# Antibody edits against an Imm33 domain-containing immunity protein

An aspartate sits on a loop of the bacterial Immunity protein Imm33 domain-containing protein, beside a glutamine and close to a patch of hydrophobic side chains. This is the site faced by the antibody Fv variants compared here. All structures and binding outcomes come from computation, and none has been measured.

Target sequence: MINNSDFGGFIVSNNILEGKPIRYTFRDQSSIPQLNGWNLLSIEDDEEYLSDAANFKILGADSIYEIAPVMLEIFEAPYGTDLCWLYEEGVHVGFYDLIEERETTIEEILSSAK

Starting binder: VH: QVQLQESGPGLVKPSETLSLTCTVSGFSIMLQRLHWVRQAPGKGLEWLGVIRRIWQTEYNTPFTSRLTISVDTSKNQFSLKLSSVTAADTAVYYCARALSTYFDHWGQGTLVTVSS VL: EIVLTQSPDFQSVTPKEKVTITCRASQSVDNLLHWYQQKPDQSPKLLIKHASTLASGIPSRFSGSGSGTDFTLTINSLEAEDAATYYCQQSEEYPFTFGQGTKLEIK

Predicted structure:
Amino acid sequence: MINNSDFGGFIVSNNILEGKPIRYTFRDQSSIPQLNGWNLLSIEDDEEYLSDAANFKILGADSIYEIAPVMLEIFEAPYGTDLCWLYEEGVHVGFYDLIEERETTIEEILSSAK
Amino acid sequence: QVQLQESGPGLVKPSETLSLTCTVSGFSIMLQRLHWVRQAPGKGLEWLGVIRRIWQTEYNTPFTSRLTISVDTSKNQFSLKLSSVTAADTAVYYCARALSTYFDHWGQGTLVTVSS
Amino acid sequence: EIVLTQSPDFQSVTPKEKVTITCRASQSVDNLLHWYQQKPDQSPKLLIKHASTLASGIPSRFSGSGSGTDFTLTINSLEAEDAATYYCQQSEEYPFTFGQGTKLEIK
Repeated sequence: MINNSDFGGFIVSNNILEGKPIRYTFRDQSSIPQLNGWNLLSIEDDEEYLSDAANFKILGADSIYEIAPVMLEIFEAPYGTDLCWLYEEGVHVGFYDLIEERETTIEEILSSAK
Repeated sequence: QVQLQESGPGLVKPSETLSLTCTVSGFSIMLQRLHWVRQAPGKGLEWLGVIRRIWQTEYNTPFTSRLTISVDTSKNQFSLKLSSVTAADTAVYYCARALSTYFDHWGQGTLVTVSS
Repeated sequence: EIVLTQSPDFQSVTPKEKVTITCRASQSVDNLLHWYQQKPDQSPKLLIKHASTLASGIPSRFSGSGSGTDFTLTINSLEAEDAATYYCQQSEEYPFTFGQGTKLEIK
């Protein structure tokens, strides 16, 4: 089961929890050991919103599975992964790699660790 | 062309605050990973800290009480402030952009001397 | 904090010869180990990312290998412009740390 508390915590914009679309997801190292380094931001998160930590929550894998299960599929992607979510008709259809500046696949996202 | 350029006073008195600005061109600093690294004369490289896309900061342990990294997106700049400086803070200061987790572009560096 | 120890500290090398520089980490950094070249009075320049991937624009005589704790930078046919100080850097965890540097000079 990929929904396991051993995944640690994801940082998630409150706008996403309120139903706004996910736009960016990225993984960075964290000095907080409970955090797995994944961040999820909404297109609605402007500069002022992003500057206030109160606008974000820490979620475990069970909660992530309910709102963004693909994050568990790409969980092992390396630190520094930097993705834009692509939609067609409001449905998530893929990722754009902001580092390589091209559309990418889950397989490619995971293999960039090597 | 991605470019980073440090600026600020080259001489700072002990106990005062060292303040530097990195001006960036060729990319918007919004949603970027922006670092400061320093190098004391004749010594190796020392990572100071980072500010990331949701204005999250991480600082090297000895600097957590003295260091502030901030951004000004309207000027495409980010800044370093290091309070209560001593002679041990004399160094060349670099700003750098990380692509992923490695530093793909560096500023030219600016020497800051802490002296009376 | 992850300590990176480079070897040797200094090496004088004949052009066209092979040079090997090592970096040993105090704990595993997986492949999150990167190499930089710094010439006198210049900023560092990225050579190798993720242990073995050559950075854009870097000559193929440079290569990197290793994973976990033991890493190697190799220059297969040294050229005069390769005289510089070389640093390894880990990004497995904060604080990011650098090796102490390896200075190469040309005989």

That aspartate is the target's Asp28. Binder residues carry the label VH or VL, and unlabelled residues belong to the target. Numbering runs sequentially along each chain, not by an antibody scheme. Each step edits the current lead, initially the starting binder.

Step 1. The edits are VH R52G + VH R53S + VH E58Y + VL S91K. VH Arg52 forms a salt bridge with Asp28, VH Arg53 pairs with Asp82 and rests on Phe26, VH Glu58 hydrogen-bonds to Ser31, and the VL Ser91 backbone bonds to Gln29. The predicted outcome is a steep decline in binding, with no reliable model of the complex. Losing two salt bridges is a plausible cause, though no edit is isolated.

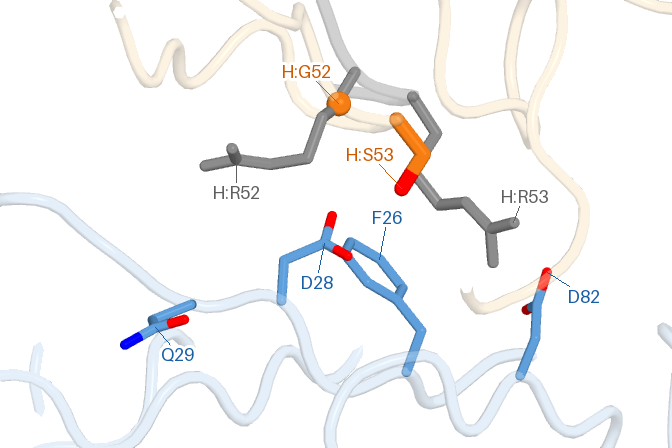
VH R53S + VH R52G near Phe26, Asp28 and Asp82, with old side chains gray, new ones orange and target residues blue. The close-ups each come from a single predicted structure, whose polar contacts are dashed; a bond that most other predictions lack is treated as absent in the text.

Step 2. VH S100G removes a CDR-H3 side chain that lies against Gly80. The prediction is that binding stays about the same, so the edit is not kept. Glycine only grazes Gly80 and Ile99, suggesting that the serine adds little here.

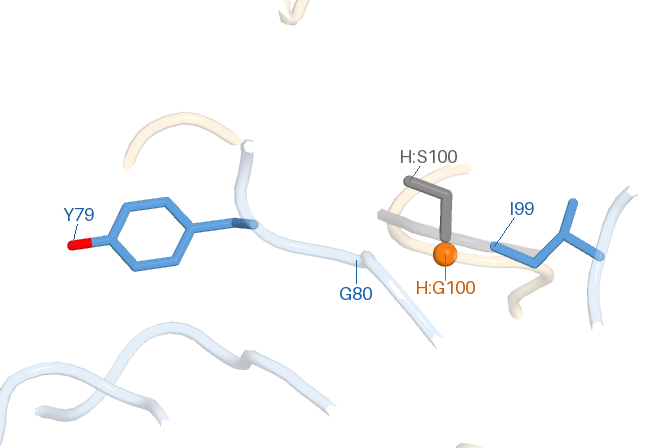
VH S100G beside Tyr79, Gly80 and Ile99.

Step 3. VH R53D + VH Y102F replaces the arginine on Phe26 and Asp82, along with a tyrosine that brushes Ile99. This variant is predicted to be a much weaker binder than the current lead, and its placement is uncertain. An aspartate facing Asp82 would probably be repelled.

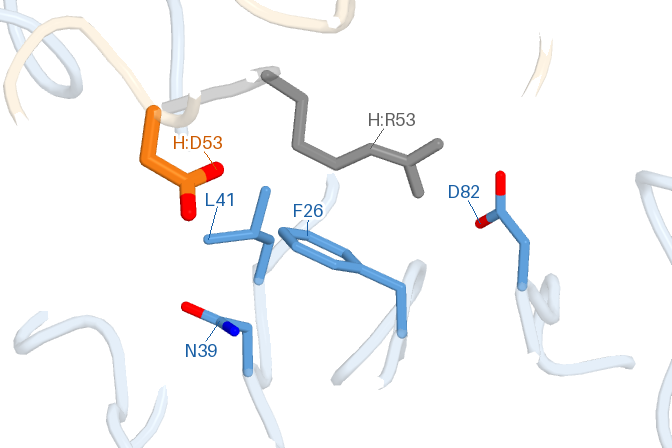
VH R53D near Phe26, Leu41 and Asp82.

Step 4. VH R33E + VH E58P + VL Y94N + VL F96G alters the arginine bridging Asp28 and Asp82, the glutamate bonded to Ser31, and two rings against Gln29. The result is a far weaker predicted hit, with no dependable pose. Charge repulsion and lost packing around Gln29 could both contribute.

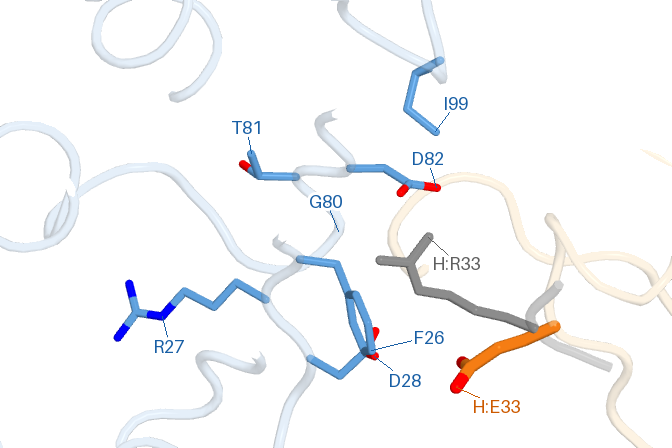
VH R33E, laid onto the earlier design's pose, near Phe26, Asp28 and Asp82.

Step 5. VH E58P + VH T101R changes the partners of Ser31 and Tyr79, respectively. Modelled engagement fades sharply, and no clear binding arrangement emerges. Proline cannot replace the glutamate's hydrogen bonds, and arginine may be too long for the space by Tyr79.

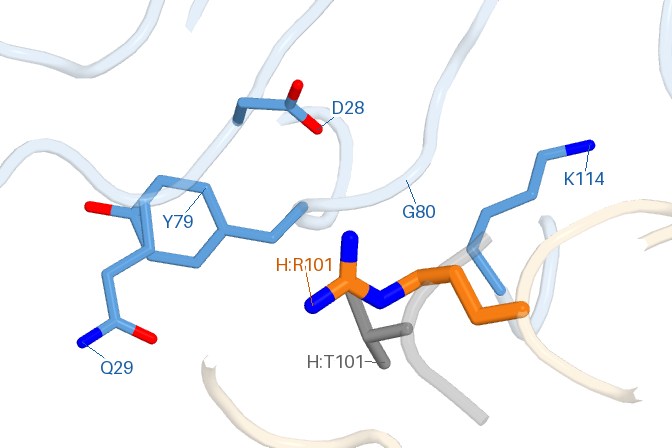
VH T101R near Gln29, Tyr79 and Gly80.

Step 6. In VH M30F + VH A98M, the old methionine touches the helix residues Glu47 and Leu50, while the alanine has no lasting target contact. The predicted outcome is a large improvement, and this becomes the current lead. VH Phe30 covers Asp46 as well as Glu47 and Leu50, whereas VH Met98 makes no steady contact. VH Leu31 gains Leu41 and VH Arg53 gains a bridge to Asp28, while the Ser31 backbone bond and Gly80 packing lapse. A broad, rigid ring probably suits the helix surface, but VH Met98 could help indirectly.

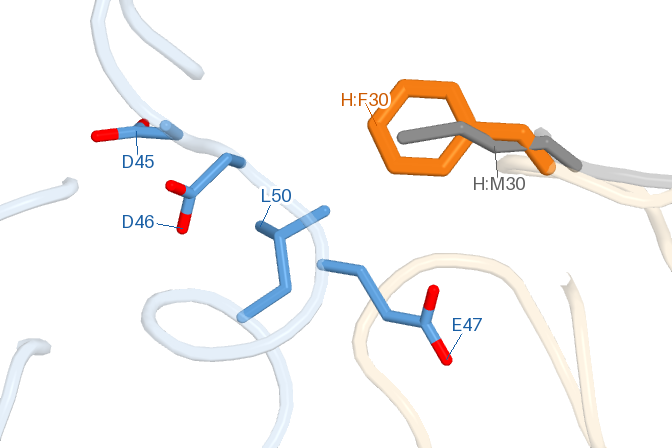
VH M30F beside Asp46, Glu47 and Leu50.

Step 7. VH S100I replaces a serine that now touches Ile99 and hydrogen-bonds to the Lys114 backbone. The expectation is that this greatly weakens binding, and the complex cannot be modelled with confidence. Since glycine is tolerated in the starting binder, the likely problem is isoleucine's branched bulk.

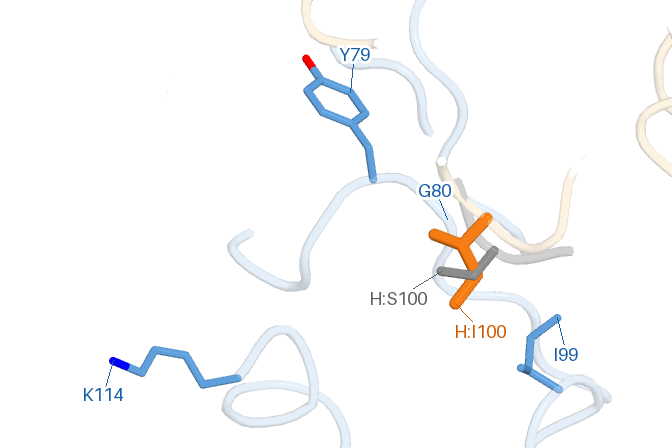
VH S100I near Gly80, Ile99 and Lys114.

Step 8. The edits are VH L31E + VH I54R + VL N31M + VL F96S. VH Leu31 lies on Tyr24 and Leu41, VH Ile54 on Leu50 and Phe56, and VL Phe96 on Gln29, while VL Asn31 skims Ala113. The variant is a far weaker binder in the prediction, without a trustworthy pose. Pushing two charges into a hydrophobic patch is probably costly.

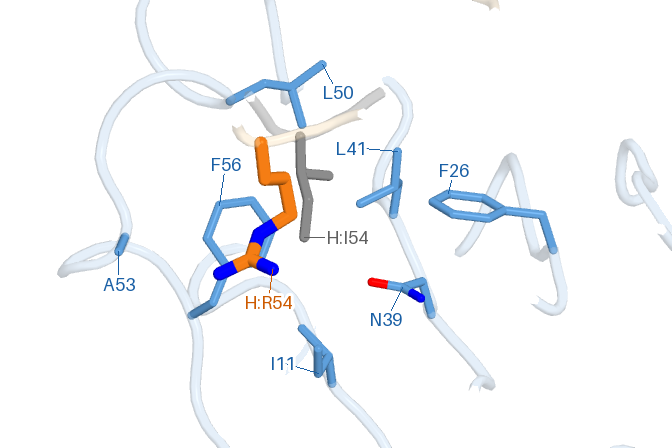
VH I54R among Ile11, Leu41, Leu50 and Phe56.

Step 9. VH T101I + VL S91L enlarges the threonine on Tyr79 and the serine whose backbone bonds to Gln29. This is a weaker predicted hit than the current lead. The backbone bond survives, but VH Ile101 meets Gln29 instead of Tyr79. VL Leu32 also loses Tyr79, and VL His50 its bond to the Ala113 backbone, so the added bulk may displace this edge of the interface.

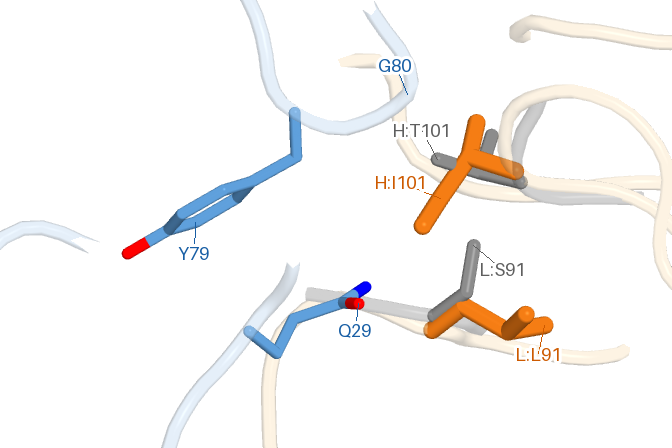
VH T101I + VL S91L near Gln29, Tyr79 and Gly80.

Step 10. VH R53I + VH E58S replaces the arginine contacting Phe26, Asp28 and Asp82, and the glutamate bonded to Ser31. Predicted engagement remains steady, and the current lead stays. VH Ile53 settles on Leu50 and VH Ser58 bonds to Ser31. VH Arg52 picks up Phe26, VH Ile54 reaches Ser51 and VH Gln56 bonds to Asn39. This rearrangement may offset the loss of the salt bridges and several other contacts.

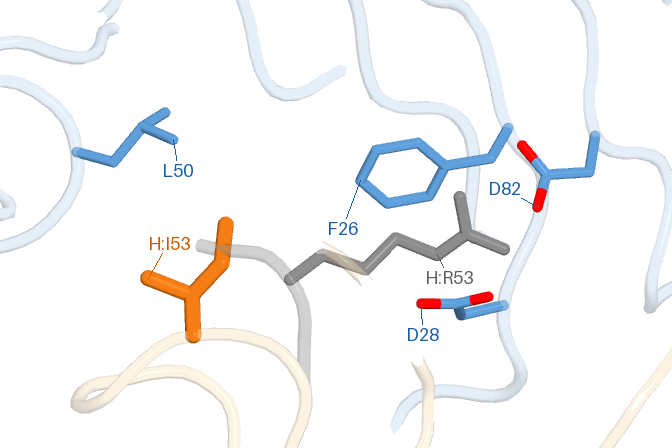
VH R53I near Phe26, Asp28, Leu50 and Asp82.

Step 11. VH E58S alone shortens the side chain bonded to Ser31. The computed outcome is a large decline in binding. The serine scarcely reaches Ser31, and VH Leu31 loses Leu41. Glutamate's length seems necessary unless the loop's contacts rearrange, as they do alongside VH R53I.

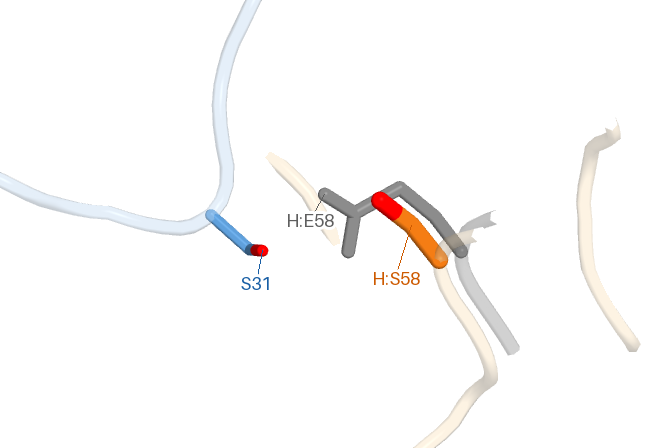
VH E58S beside Ser31.

Step 12. The edits are VH L31P + VH I54L + VH W55L + VH Q56P. The first three old residues together cover Tyr24, Leu41, Leu50, Ser51 and Phe56, while the glutamine has no stable partner. The prediction is that binding weakens. VH Leu54 reaches Phe26, Asn39, Leu41 and Phe56, VH Leu55 meets Ile11 and Ser30, and VH Pro56 touches Ile32. However, VH Pro31 loses contact and VH Arg53 gives up its bridge to Asp28, which may outweigh the new packing.

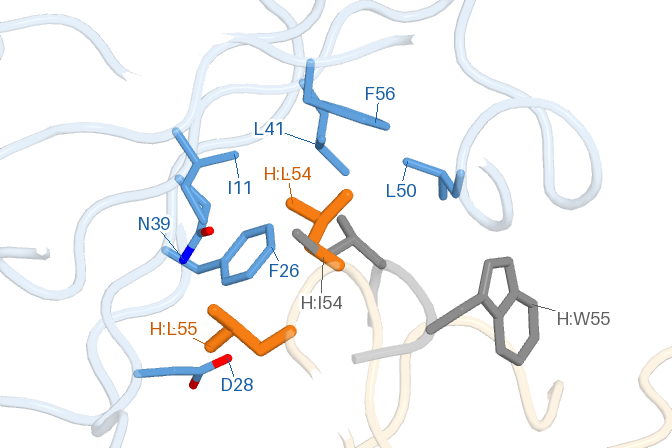
VH I54L + VH W55L near Ile11, Phe26, Leu41 and Phe56.

Step 13. VL N31Y + VL F96D changes the asparagine skimming Ala113 and the ring against Gln29. The variant is modelled as a weaker binder than the current lead. VL Tyr31 gains packing with Pro78 and Ala113, but VL Asp96 holds no target residue and VL His50 loses its Ala113 bond. The ring on Gln29 is probably worth more than the added contacts.

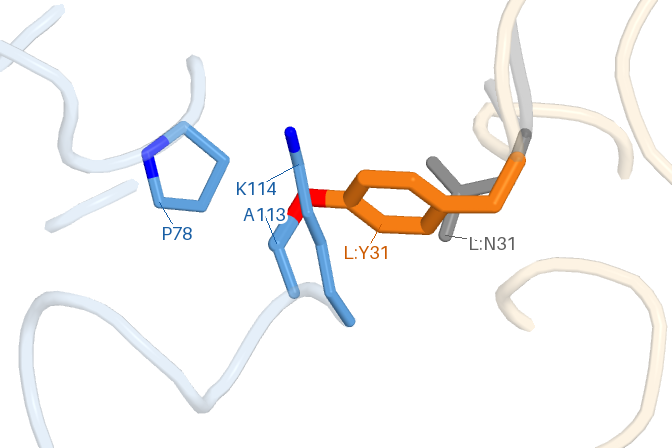
VL N31Y beside Pro78, Ala113 and Lys114.

Step 14. VH R52G + VH R53E removes one arginine resting on Asp28 and another contacting Phe26, Asp28 and Asp82. The result is a much weaker predicted hit that cannot be placed reliably. As in step 3, an acid facing target aspartates is a likely cause, and glycine may also loosen the loop.

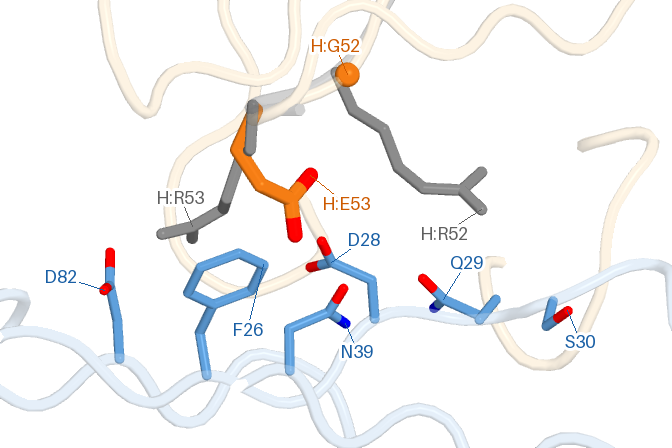
VH R53E + VH R52G, laid onto the earlier design's pose, near Phe26, Asp28 and Asp82.

Step 15. VH R52N replaces an arginine that touches Asp28 but no longer forms a salt bridge with it. Predicted engagement intensifies, and the variant becomes the current lead. VH Asn52 has no persistent target contact, VH Glu58 regains the Ser31 backbone, and VL His50 loses its Ala113 bond. Relief of crowding among the arginines is possible, but the contacts do not clearly explain the gain.

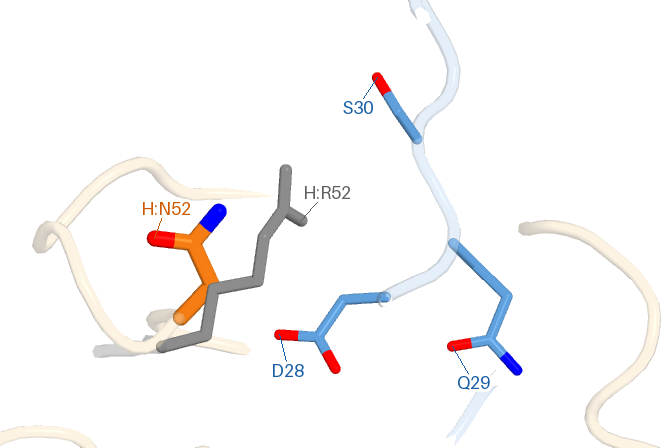
VH R52N near Asp28, Gln29 and Ser30.

Step 16. VH R33E + VL E92R reverses two charges: the arginine paired with Asp28, and a glutamate lightly touching Gln29 and Tyr79. The predicted outcome is a steep decline. VH Glu33 sits close to Asp28, VH Ile54 loses Phe56, and VH Glu58 loses the Ser31 backbone. Repulsion between the acids probably outweighs the gains, which include a backbone bond from VL Arg92 to Gln29.

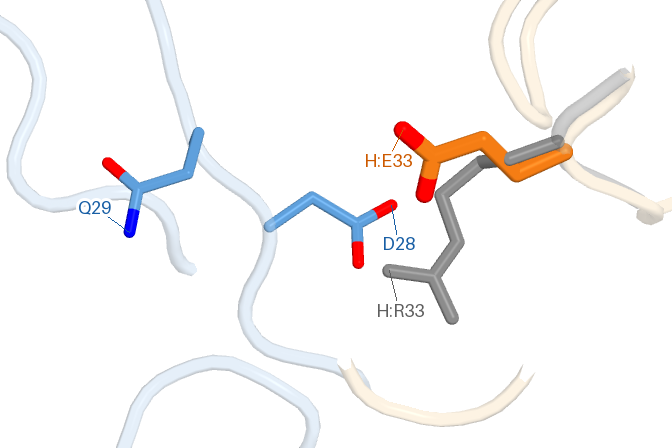
VH R33E beside Asp28 and Gln29.

Step 17. The edits are VH T101L + VL N31M + VL Y94Q + VL F96Q. The threonine rests on Tyr79, the asparagine grazes Ala113, and both rings meet Gln29, with VL Tyr94 also on Ser30. Engagement is expected to fade greatly, and no convincing pose is found. Losing both rings and crowding Tyr79 are plausible, inseparable causes.

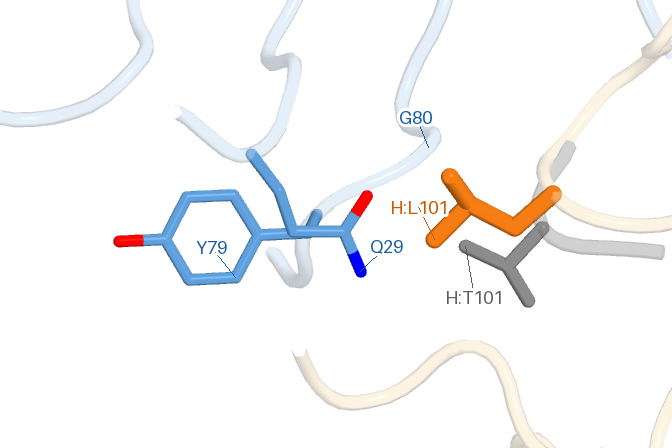
VH T101L near Gln29, Tyr79 and Gly80.

Step 18. The edits are VH R33Q + VH R53K + VH W55R + VL D30E. Both arginines pair with Asp28, and VH Arg53 also contacts Phe26 and Asp82. The tryptophan covers Glu47, Leu50 and Ser51, while VL Asp30 has no regular partner. The variant is predicted to be a stronger binder and becomes the current lead. VH Gln33 hydrogen-bonds to Asp28, VH Lys53 keeps Phe26 and both bridges, and VL Glu30 remains unengaged. VH Arg55 adds a salt bridge to Glu47, and VH Leu31 takes up Leu50. Positive charge may now be better spread over the target's acids, though no single edit can take the credit.

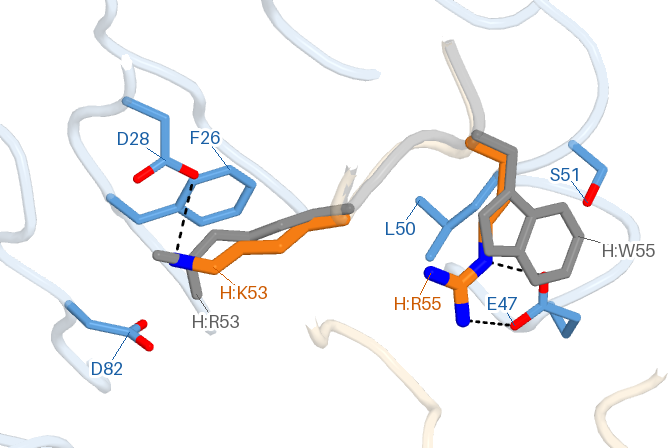
VH R53K + VH W55R near Phe26, Asp28, Glu47 and Asp82.

The best design overall carries VH M30F + VH R33Q + VH R52N + VH R53K + VH W55R + VH A98M + VL D30E, from steps 6, 15 and 18. It is predicted to bind far better than the start, with a confidently modelled interface.

Final binder: VH: QVQLQESGPGLVKPSETLSLTCTVSGFSIFLQQLHWVRQAPGKGLEWLGVINKIRQTEYNTPFTSRLTISVDTSKNQFSLKLSSVTAADTAVYYCARMLSTYFDHWGQGTLVTVSS VL: EIVLTQSPDFQSVTPKEKVTITCRASQSVENLLHWYQQKPDQSPKLLIKHASTLASGIPSRFSGSGSGTDFTLTINSLEAEDAATYYCQQSEEYPFTFGQGTKLEIK

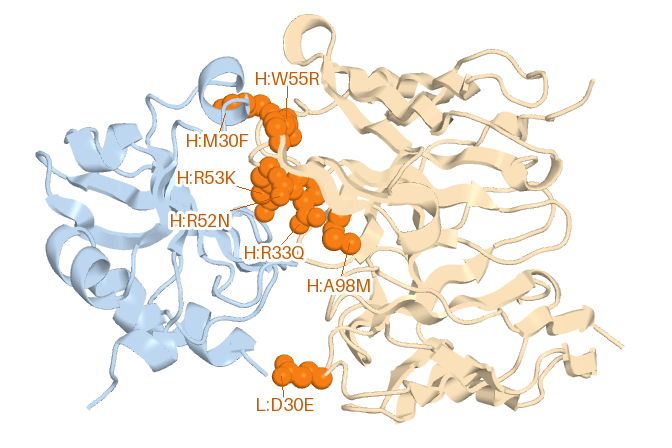
The whole final complex, with the target pale blue, the binder pale orange and side chains that differ from the start as orange spheres.

The predictions favor a binder that meets the target's acids with positive charges or hydrogen-bond donors: VH Lys53 at Asp28 and Asp82, VH Gln33 at Asp28, and VH Arg55 at Glu47. More charge is not always preferred, since asparagine outperforms arginine at VH 52. The surface formed by Tyr24, Leu41, Leu50 and Phe56 suits an aromatic ring at VH 30 and aliphatic side chains at VH 31 and VH 54.

They also favor glutamate at VH 58 to reach Ser31, rings at VL 94 and VL 96 against Gln29, and small residues at VH 100 and VH 101 near Ile99 and Tyr79. They argue against acids at VH 33 or VH 53, charges in the hydrophobic patch, and extra bulk at VH 100 or VH 101. Of these warnings, only the one for VH 100 rests on an edit made alone.